Client: A lysine on one helix of my target, a bacterial MarR family transcriptional regulator, sits amid hydrogen bonds from my nanobody.

The target is: MELDNCINYLLSTSQNRVFKHFKSLLSPYNITPAEYGVLNCLINSNLNTPKAIGNTLNLEPSTISGILDKMSKKDLITRQTDNENRRTVLINSTNKAKDLWPTLEKKAYQLNNHYFANLTNEETVVFKKILLKINKTTF

The starting nanobody is: QVQLQESGGGLVQAGGSLRLSCKASGIFLRNYIVTWYRQAPGKERELVALIDQEGITVTVDSVKGRFTISRDNVQNTVYLEMNNLKPEDTAVYYCNALTIRRNAEYWGQGTQVTVSS

Predicted starting complex, target first:
Amino acid sequence: MELDNCINYLLSTSQNRVFKHFKSLLSPYNITPAEYGVLNCLINSNLNTPKAIGNTLNLEPSTISGILDKMSKKDLITRQTDNENRRTVLINSTNKAKDLWPTLEKKAYQLNNHYFANLTNEETVVFKKILLKINKTTF
Amino acid sequence: QVQLQESGGGLVQAGGSLRLSCKASGIFLRNYIVTWYRQAPGKERELVALIDQEGITVTVDSVKGRFTISRDNVQNTVYLEMNNLKPEDTAVYYCNALTIRRNAEYWGQGTQVTVSS
């Protein structure tokens, strides 16, 4: 099977190009693409537990924990124990993160505009649907 | 819990019209890519139309110009308006809701559409 026909390498090479680009757009603000994803969960999706964030971003619990630790040190998030369930940690964005968020959103739109410029609206939506279906395919 | 309920199917003569509804409970459809699929007897399920979270729609070529997908956020319902129906549109129509949030996907049970000659 040629690499051009291998789903693993079609996805990984495309992801690597897009990731490097997003990283460069966010680096002036000391934000990584992973940290942007966590802030999006908190601010846009009201997903405020490590489990919900990890499931959304398709990341292992240890990876999410490490990202959250770094974000806490940057004063981007805070943690608290849920009063109703002491084993549950709730994640909140700080005022620093909320103040920065409109700028970060502009960078995410800039990234999308760059890669979708040569696609129709239909192609863009189908592409998004296909990627989400891959995430639901069990193995 | 989460449920998607399709309705509006039935028997119609060729050239006729139907409007399918997909009403959700337990979720807000505005947060999902909502897709209508159909499956005719002995055939694989096929995508018919979808609407994304920003309201952008896609309709497959075989039904383009005849079918229109839309969303009503107040009623929490996605519609498929089907016009100029043909016998080959006969199928069970399924509603699907899909999102990256919690990696969630939901299916309805389907509604039968039968188009007679």

Consultant: That is the target's K129, numbering sequentially along each chain, with no antibody scheme. The nanobody's T35, Y37 and N96 hydrogen-bond to it, while D52 forms a salt bridge with the target's neighboring K128. Every structure here, and every gain or loss in binding, is a computed estimate rather than a measurement.

Client: With that design as the reference, what does I56N/V58A in CDR2 do?

Consultant: It is predicted to strengthen binding. The smaller N56 and A58 stay against the target's N121 and E122, respectively, but give up contact with its V125 and V126. Elsewhere, the nanobody's L98 and I100 lose the target's K133 and T56. Less greasy side chains may suit this polar edge, though lost contacts hardly explain a gain. This mutant becomes the reference.

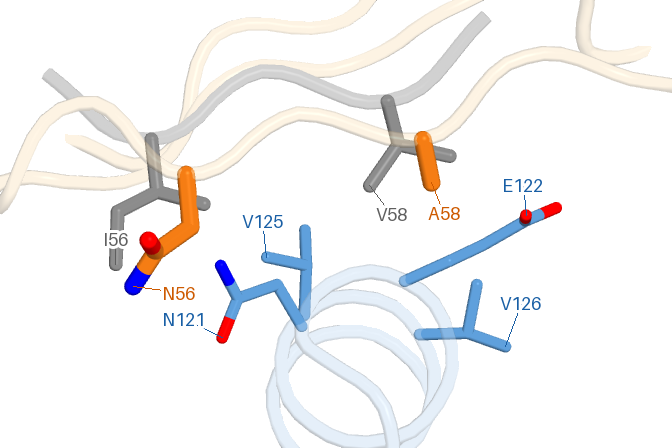
I56N and V58A near the target's N121, E122, V125 and V126, with old side chains gray, new ones orange and target residues blue. In every panel, a dashed line is a polar contact in that particular model; a bond that most other predictions lack is treated as absent in the text.

Client: What about I100F/R101S/N103R in CDR3?

Consultant: Computed binding goes down sharply, and the nanobody can't be placed reliably. In the reference, I100 and R101 rest against the target's L132 and S45, and N103 hydrogen-bonds through backbone atoms with its N135 and K136. Any of these substitutions could be responsible.

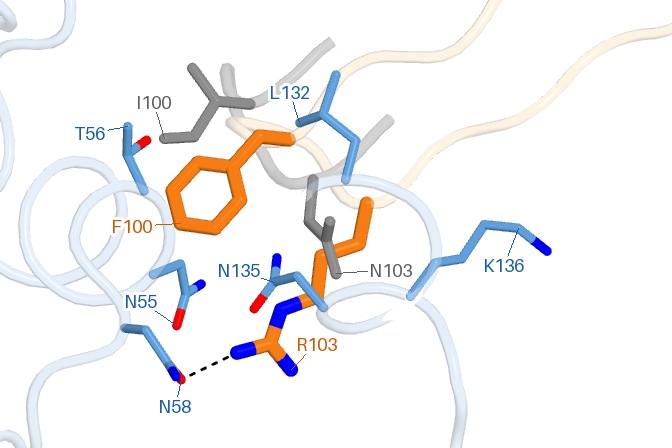
I100F and N103R with the target's L132, N135 and K136.

Client: And I33E/L50V/N56T?

Consultant: Predicted binding is greatly reduced, with no dependable binding mode. I33, in CDR1, lies against the target's K128, K129 and L132, and L50 against its V125 and K129. Putting a charge in that greasy patch while shortening L50 plausibly spoils the fit, although N56T also alters the side chain facing the target's N121.

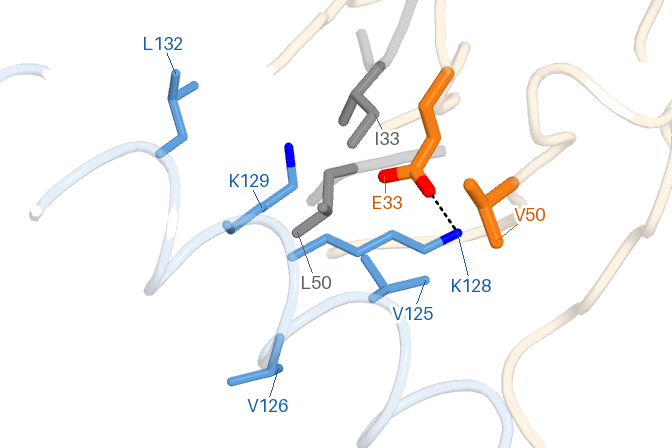
I33E and L50V beside the target's V125, K128, K129 and L132.

Client: How does D52Y/T57N/T99I fare?

Consultant: It is predicted to destabilize the complex severely, leaving its geometry uncertain. Tyrosine can't reproduce D52's salt bridge to the target's K128, and needs more room beside its V125. The nanobody's T57 and T99 only graze the target, so I suspect D52Y most.

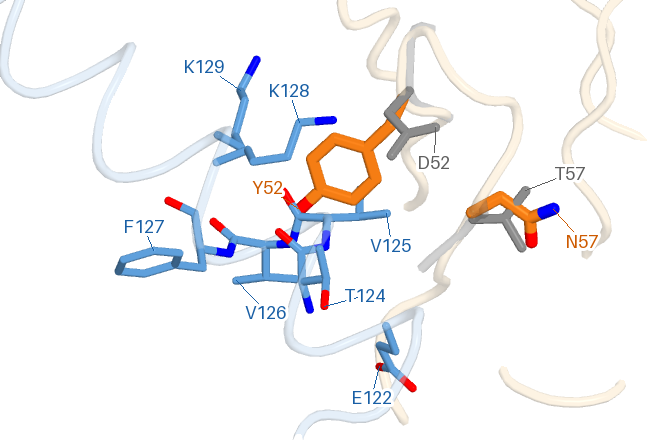
D52Y and T57N, overlaid on the earlier pose, near the target's E122, V125 and K128.

Client: What happens with N103R alone?

Consultant: Computed binding drops steeply, and no trustworthy pose emerges. The compact asparagine hydrogen-bonds with the target's N135 and K136; a long, positive arginine may crowd that spot or be repelled by the lysine. This could account for the earlier CDR3 mutant's result, leaving I100F and R101S unjudged.

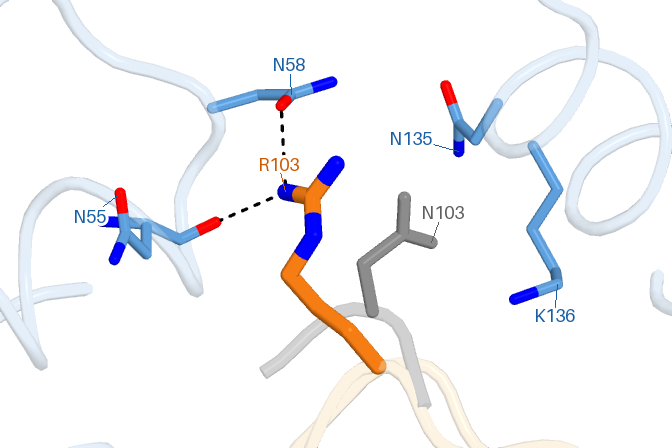
N103R next to the target's N135 and K136.

Client: And within N56K/R102L/N103R?

Consultant: Again, predicted binding is much reduced and the placement is unresolved. In the reference, R102 contacts the target's L47 and makes a backbone hydrogen bond to its T56, while the nanobody's N56 meets the target's N121. Since N103R is so damaging alone, we learn little about its companions.

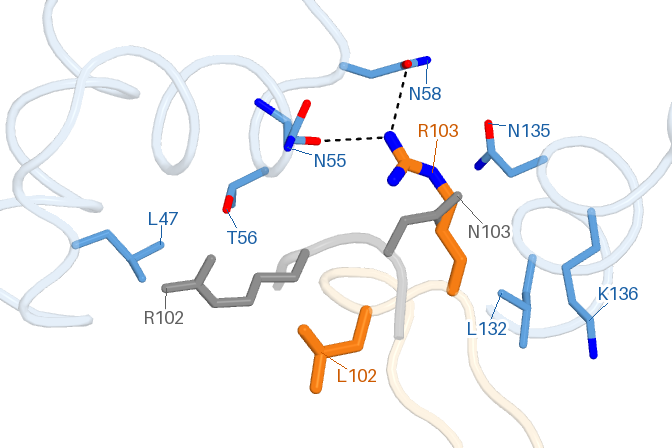
R102L and N103R among the target's L47, T56, N135 and K136.

Client: What is the prediction for T35E/D52W/R101H?

Consultant: It is predicted to weaken binding drastically, with no convincing arrangement of the pair. T35 hydrogen-bonds to the target's K129, and glutamate, despite its complementary charge, may be too long there. Tryptophan removes D52's charge pairing with the target's K128, and histidine replaces the arginine touching its S45. Their effects can't be separated.

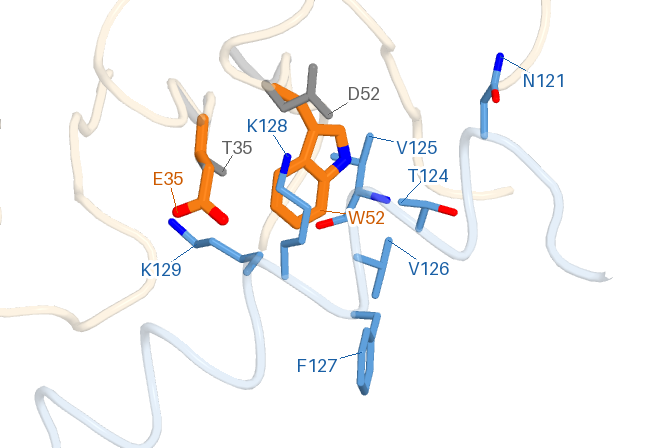
T35E and D52W, superposed on the earlier pose, by the target's V125, K128 and K129.

Client: What about I33L in CDR1?

Consultant: Predicted binding is improved. Leucine meets the same target residues as isoleucine, K128, K129 and L132, while the nanobody's I100 eases away from that L132. The contacts don't explain the gain, but leucine's branching farther from the backbone may fit better against the lysines' hydrocarbon stems. The reference now includes L33.

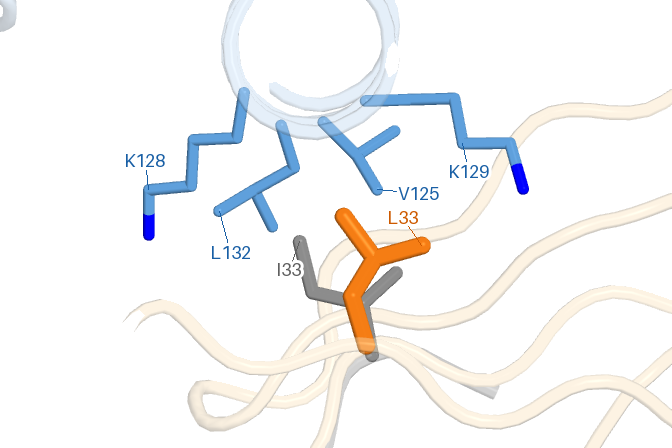
I33L against the target's V125, K128, K129 and L132.

Client: From there, L33D/D52E?

Consultant: Computed binding falls a long way, and the pose is indeterminate. Aspartate replaces L33's hydrophobic contact with the target's K128, K129 and L132. Glutamate keeps D52's charge but adds length, which might misalign the salt bridge to that K128. Nearby lysines apparently don't make every acid welcome.

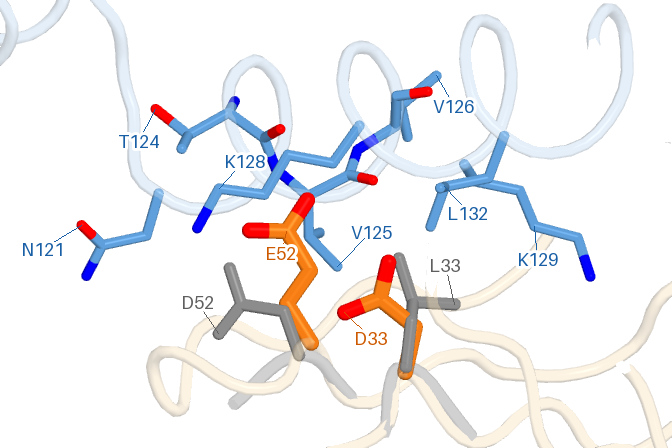
L33D and D52E, laid over the earlier pose, with the target's V125, K128, K129 and L132.

Client: How about I51L/L98E/I100F?

Consultant: This mutant is predicted to stabilize the complex. In CDR3, L98 simply lay against the target's K129, L132 and K136; E98 forms salt bridges to both lysines and still touches L132. I100 only brushed the target, whereas F100's larger ring settles against its K128, L131 and L132. Position 51, in CDR2, stays marginal.

Nearby, the nanobody's L50, R101 and R102 pick up the target's V126, T56 and N55, respectively. R102 loses its earlier contacts, and T35 keeps only its hydrogen bond. Charge pairing and a better-covered hydrophobic patch probably drive the gain, but no substitution is isolated. All three pass into the reference.

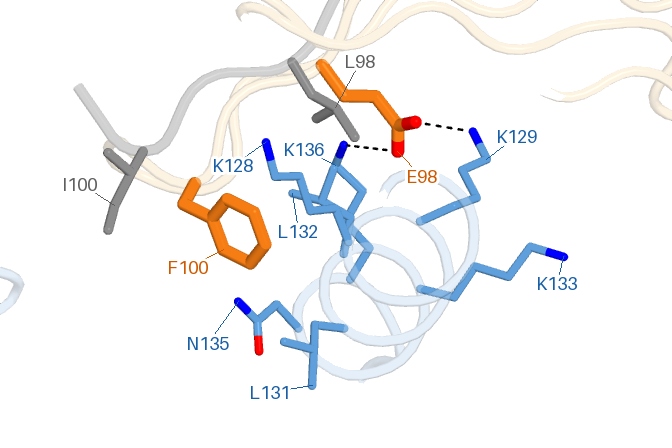
L98E and I100F with the target's K128, K129, L131, L132 and K136.

Client: What does D52K do by itself?

Consultant: It is predicted to weaken binding greatly, and no reliable complex results. The aspartate that pairs with the target's K128 and leans on its V125 becomes long and positive. A lost salt bridge, compounded by repulsion, is the likely reason, and this mutant ties the effect to position 52.

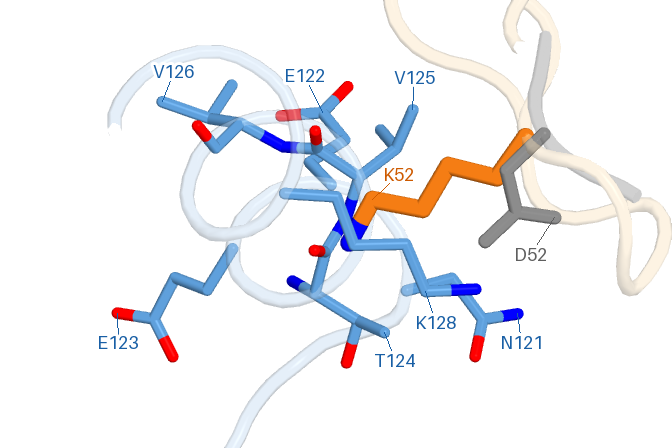
D52K, placed on the earlier pose, near the target's V125 and K128.

Client: And T99R/A104Y/E105G in CDR3?

Consultant: Predicted binding is far lower, although a pose is still obtained. R99, like the threonine, just skims the target's L132. Neither Y104 nor G105 holds a lasting contact, whereas E105 lay against the target's K136 and A104 grazed it. The nanobody's E98 loosens against that lysine too, F100 trades the target's K128 for N135, and R102 loses its N55. Removing an acid and adding a base near these lysines may unsettle the loop.

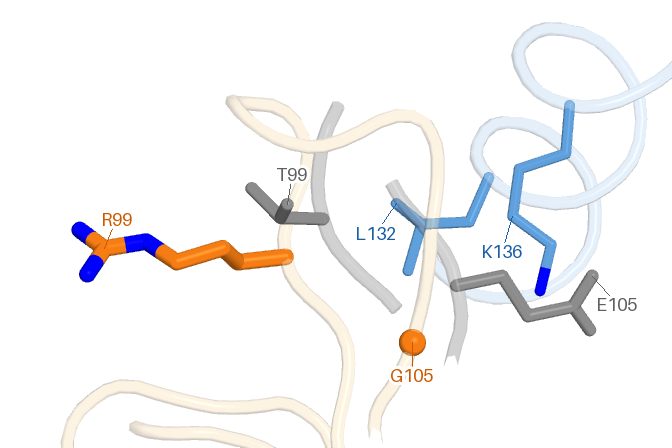
T99R and E105G near the target's L132 and K136.

Client: Where does D52P/T57G/R102K land?

Consultant: Computed binding goes down heavily, with the docking left in doubt. Proline can't supply D52's salt bridge to the target's K128, and proline and glycine together may reshape CDR2. R102K keeps its charge beside the target's N55, so it seems the mildest substitution.

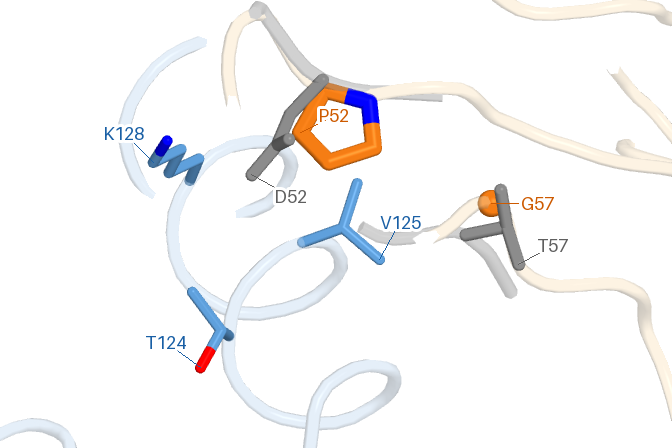
D52P and T57G, mapped onto the earlier pose, beside the target's T124, V125 and K128.

Client: What about L50D in CDR2?

Consultant: That is predicted to destabilize the complex markedly, leaving no credible pose. L50 covers the target's V125 and V126 and lies along K129. Aspartate is shorter and costly to strip of water, so it probably suits the valines poorly, whatever its attraction to the lysine.

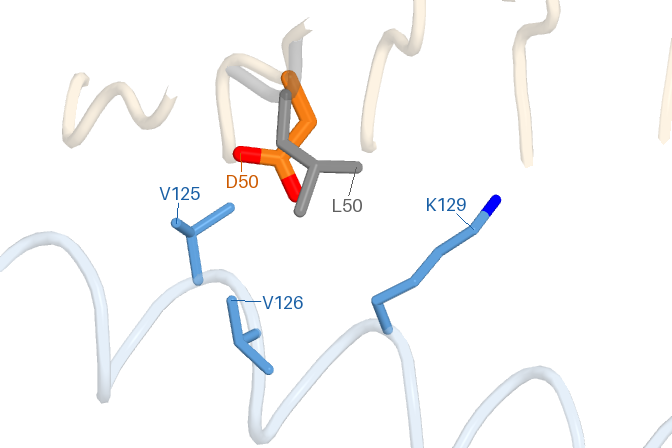
L50D, overlaid on the earlier pose, facing the target's V125, V126 and K129.

Client: And D52N/T57I/R102Y?

Consultant: Predicted binding is strongly reduced, and the nanobody's position is unsettled. Asparagine has nearly D52's shape but no charge for the target's K128, which suggests that size alone isn't enough. However, the peripheral T57 and R102, which touches the target's N55, change as well.

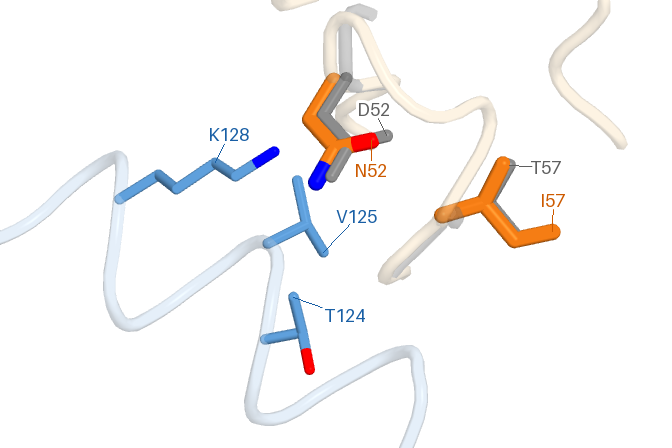
D52N and T57I, superposed on the earlier pose, with the target's T124, V125 and K128.

Client: How does L33N/N96H do?

Consultant: Computed binding goes down substantially, without a well-defined pose. In this reference L33 contacts the target's V125, K128, K129 and L132, a largely nonpolar surface that asparagine probably matches badly. N96, in CDR3, now has only slight contact with that K129, though a bulkier histidine could crowd it.

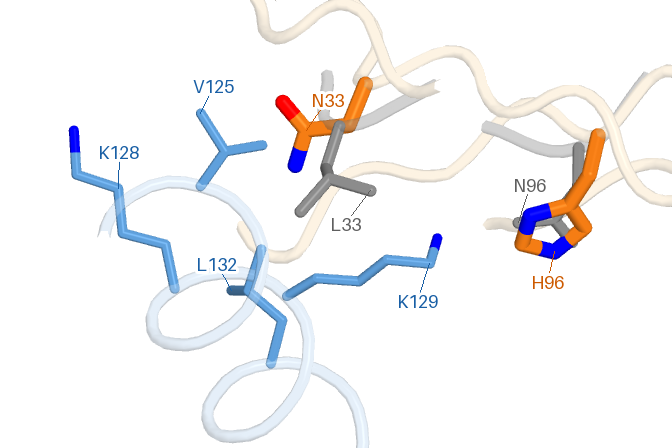
L33N and N96H around the target's V125, K128, K129 and L132.

Client: Which design comes out best overall?

Consultant: The one carrying I33L/I51L/I56N/V58A/L98E/I100F. Its predicted binding is greatly improved over the start, and its interface is modelled with confidence.

Its sequence is: QVQLQESGGGLVQAGGSLRLSCKASGIFLRNYLVTWYRQAPGKERELVALLDQEGNTATVDSVKGRFTISRDNVQNTVYLEMNNLKPEDTAVYYCNAETFRRNAEYWGQGTQVTVSS

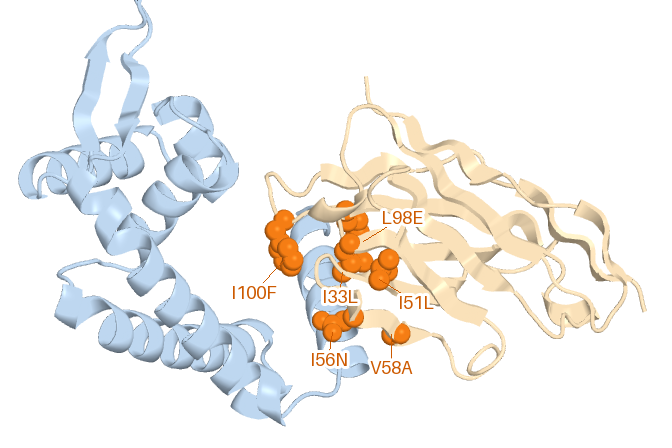
The whole final complex, with the target pale blue, the nanobody pale orange and side chains that differ from the start as orange spheres.

Client: So what does this target want from a binder?

Consultant: The predictions favor hydrophobic cover for its V125, V126, L131 and L132, with well-placed partners for its lysines. On the nanobody, that means leucines at 33 and 50 and a short acid at 52 for the target's K128. T35 and Y37 hydrogen-bond to the target's K129. E98, bridging the target's K129 and K136, and an aromatic F100 are favored as part of a joint change.

At the edges, the predictions favor keeping the nanobody's N103 by the target's N135 and E105 by its K136. The small N56 and A58 suit the polar end, where framework K64 also forms a salt bridge with the target's E122.

The clearest things to avoid are aspartate at 50, lysine at 52 and arginine at 103, each predicted to weaken binding greatly on its own. Polar residues at 33 and other replacements for D52 also look unfavorable, though that evidence comes only from combined substitutions.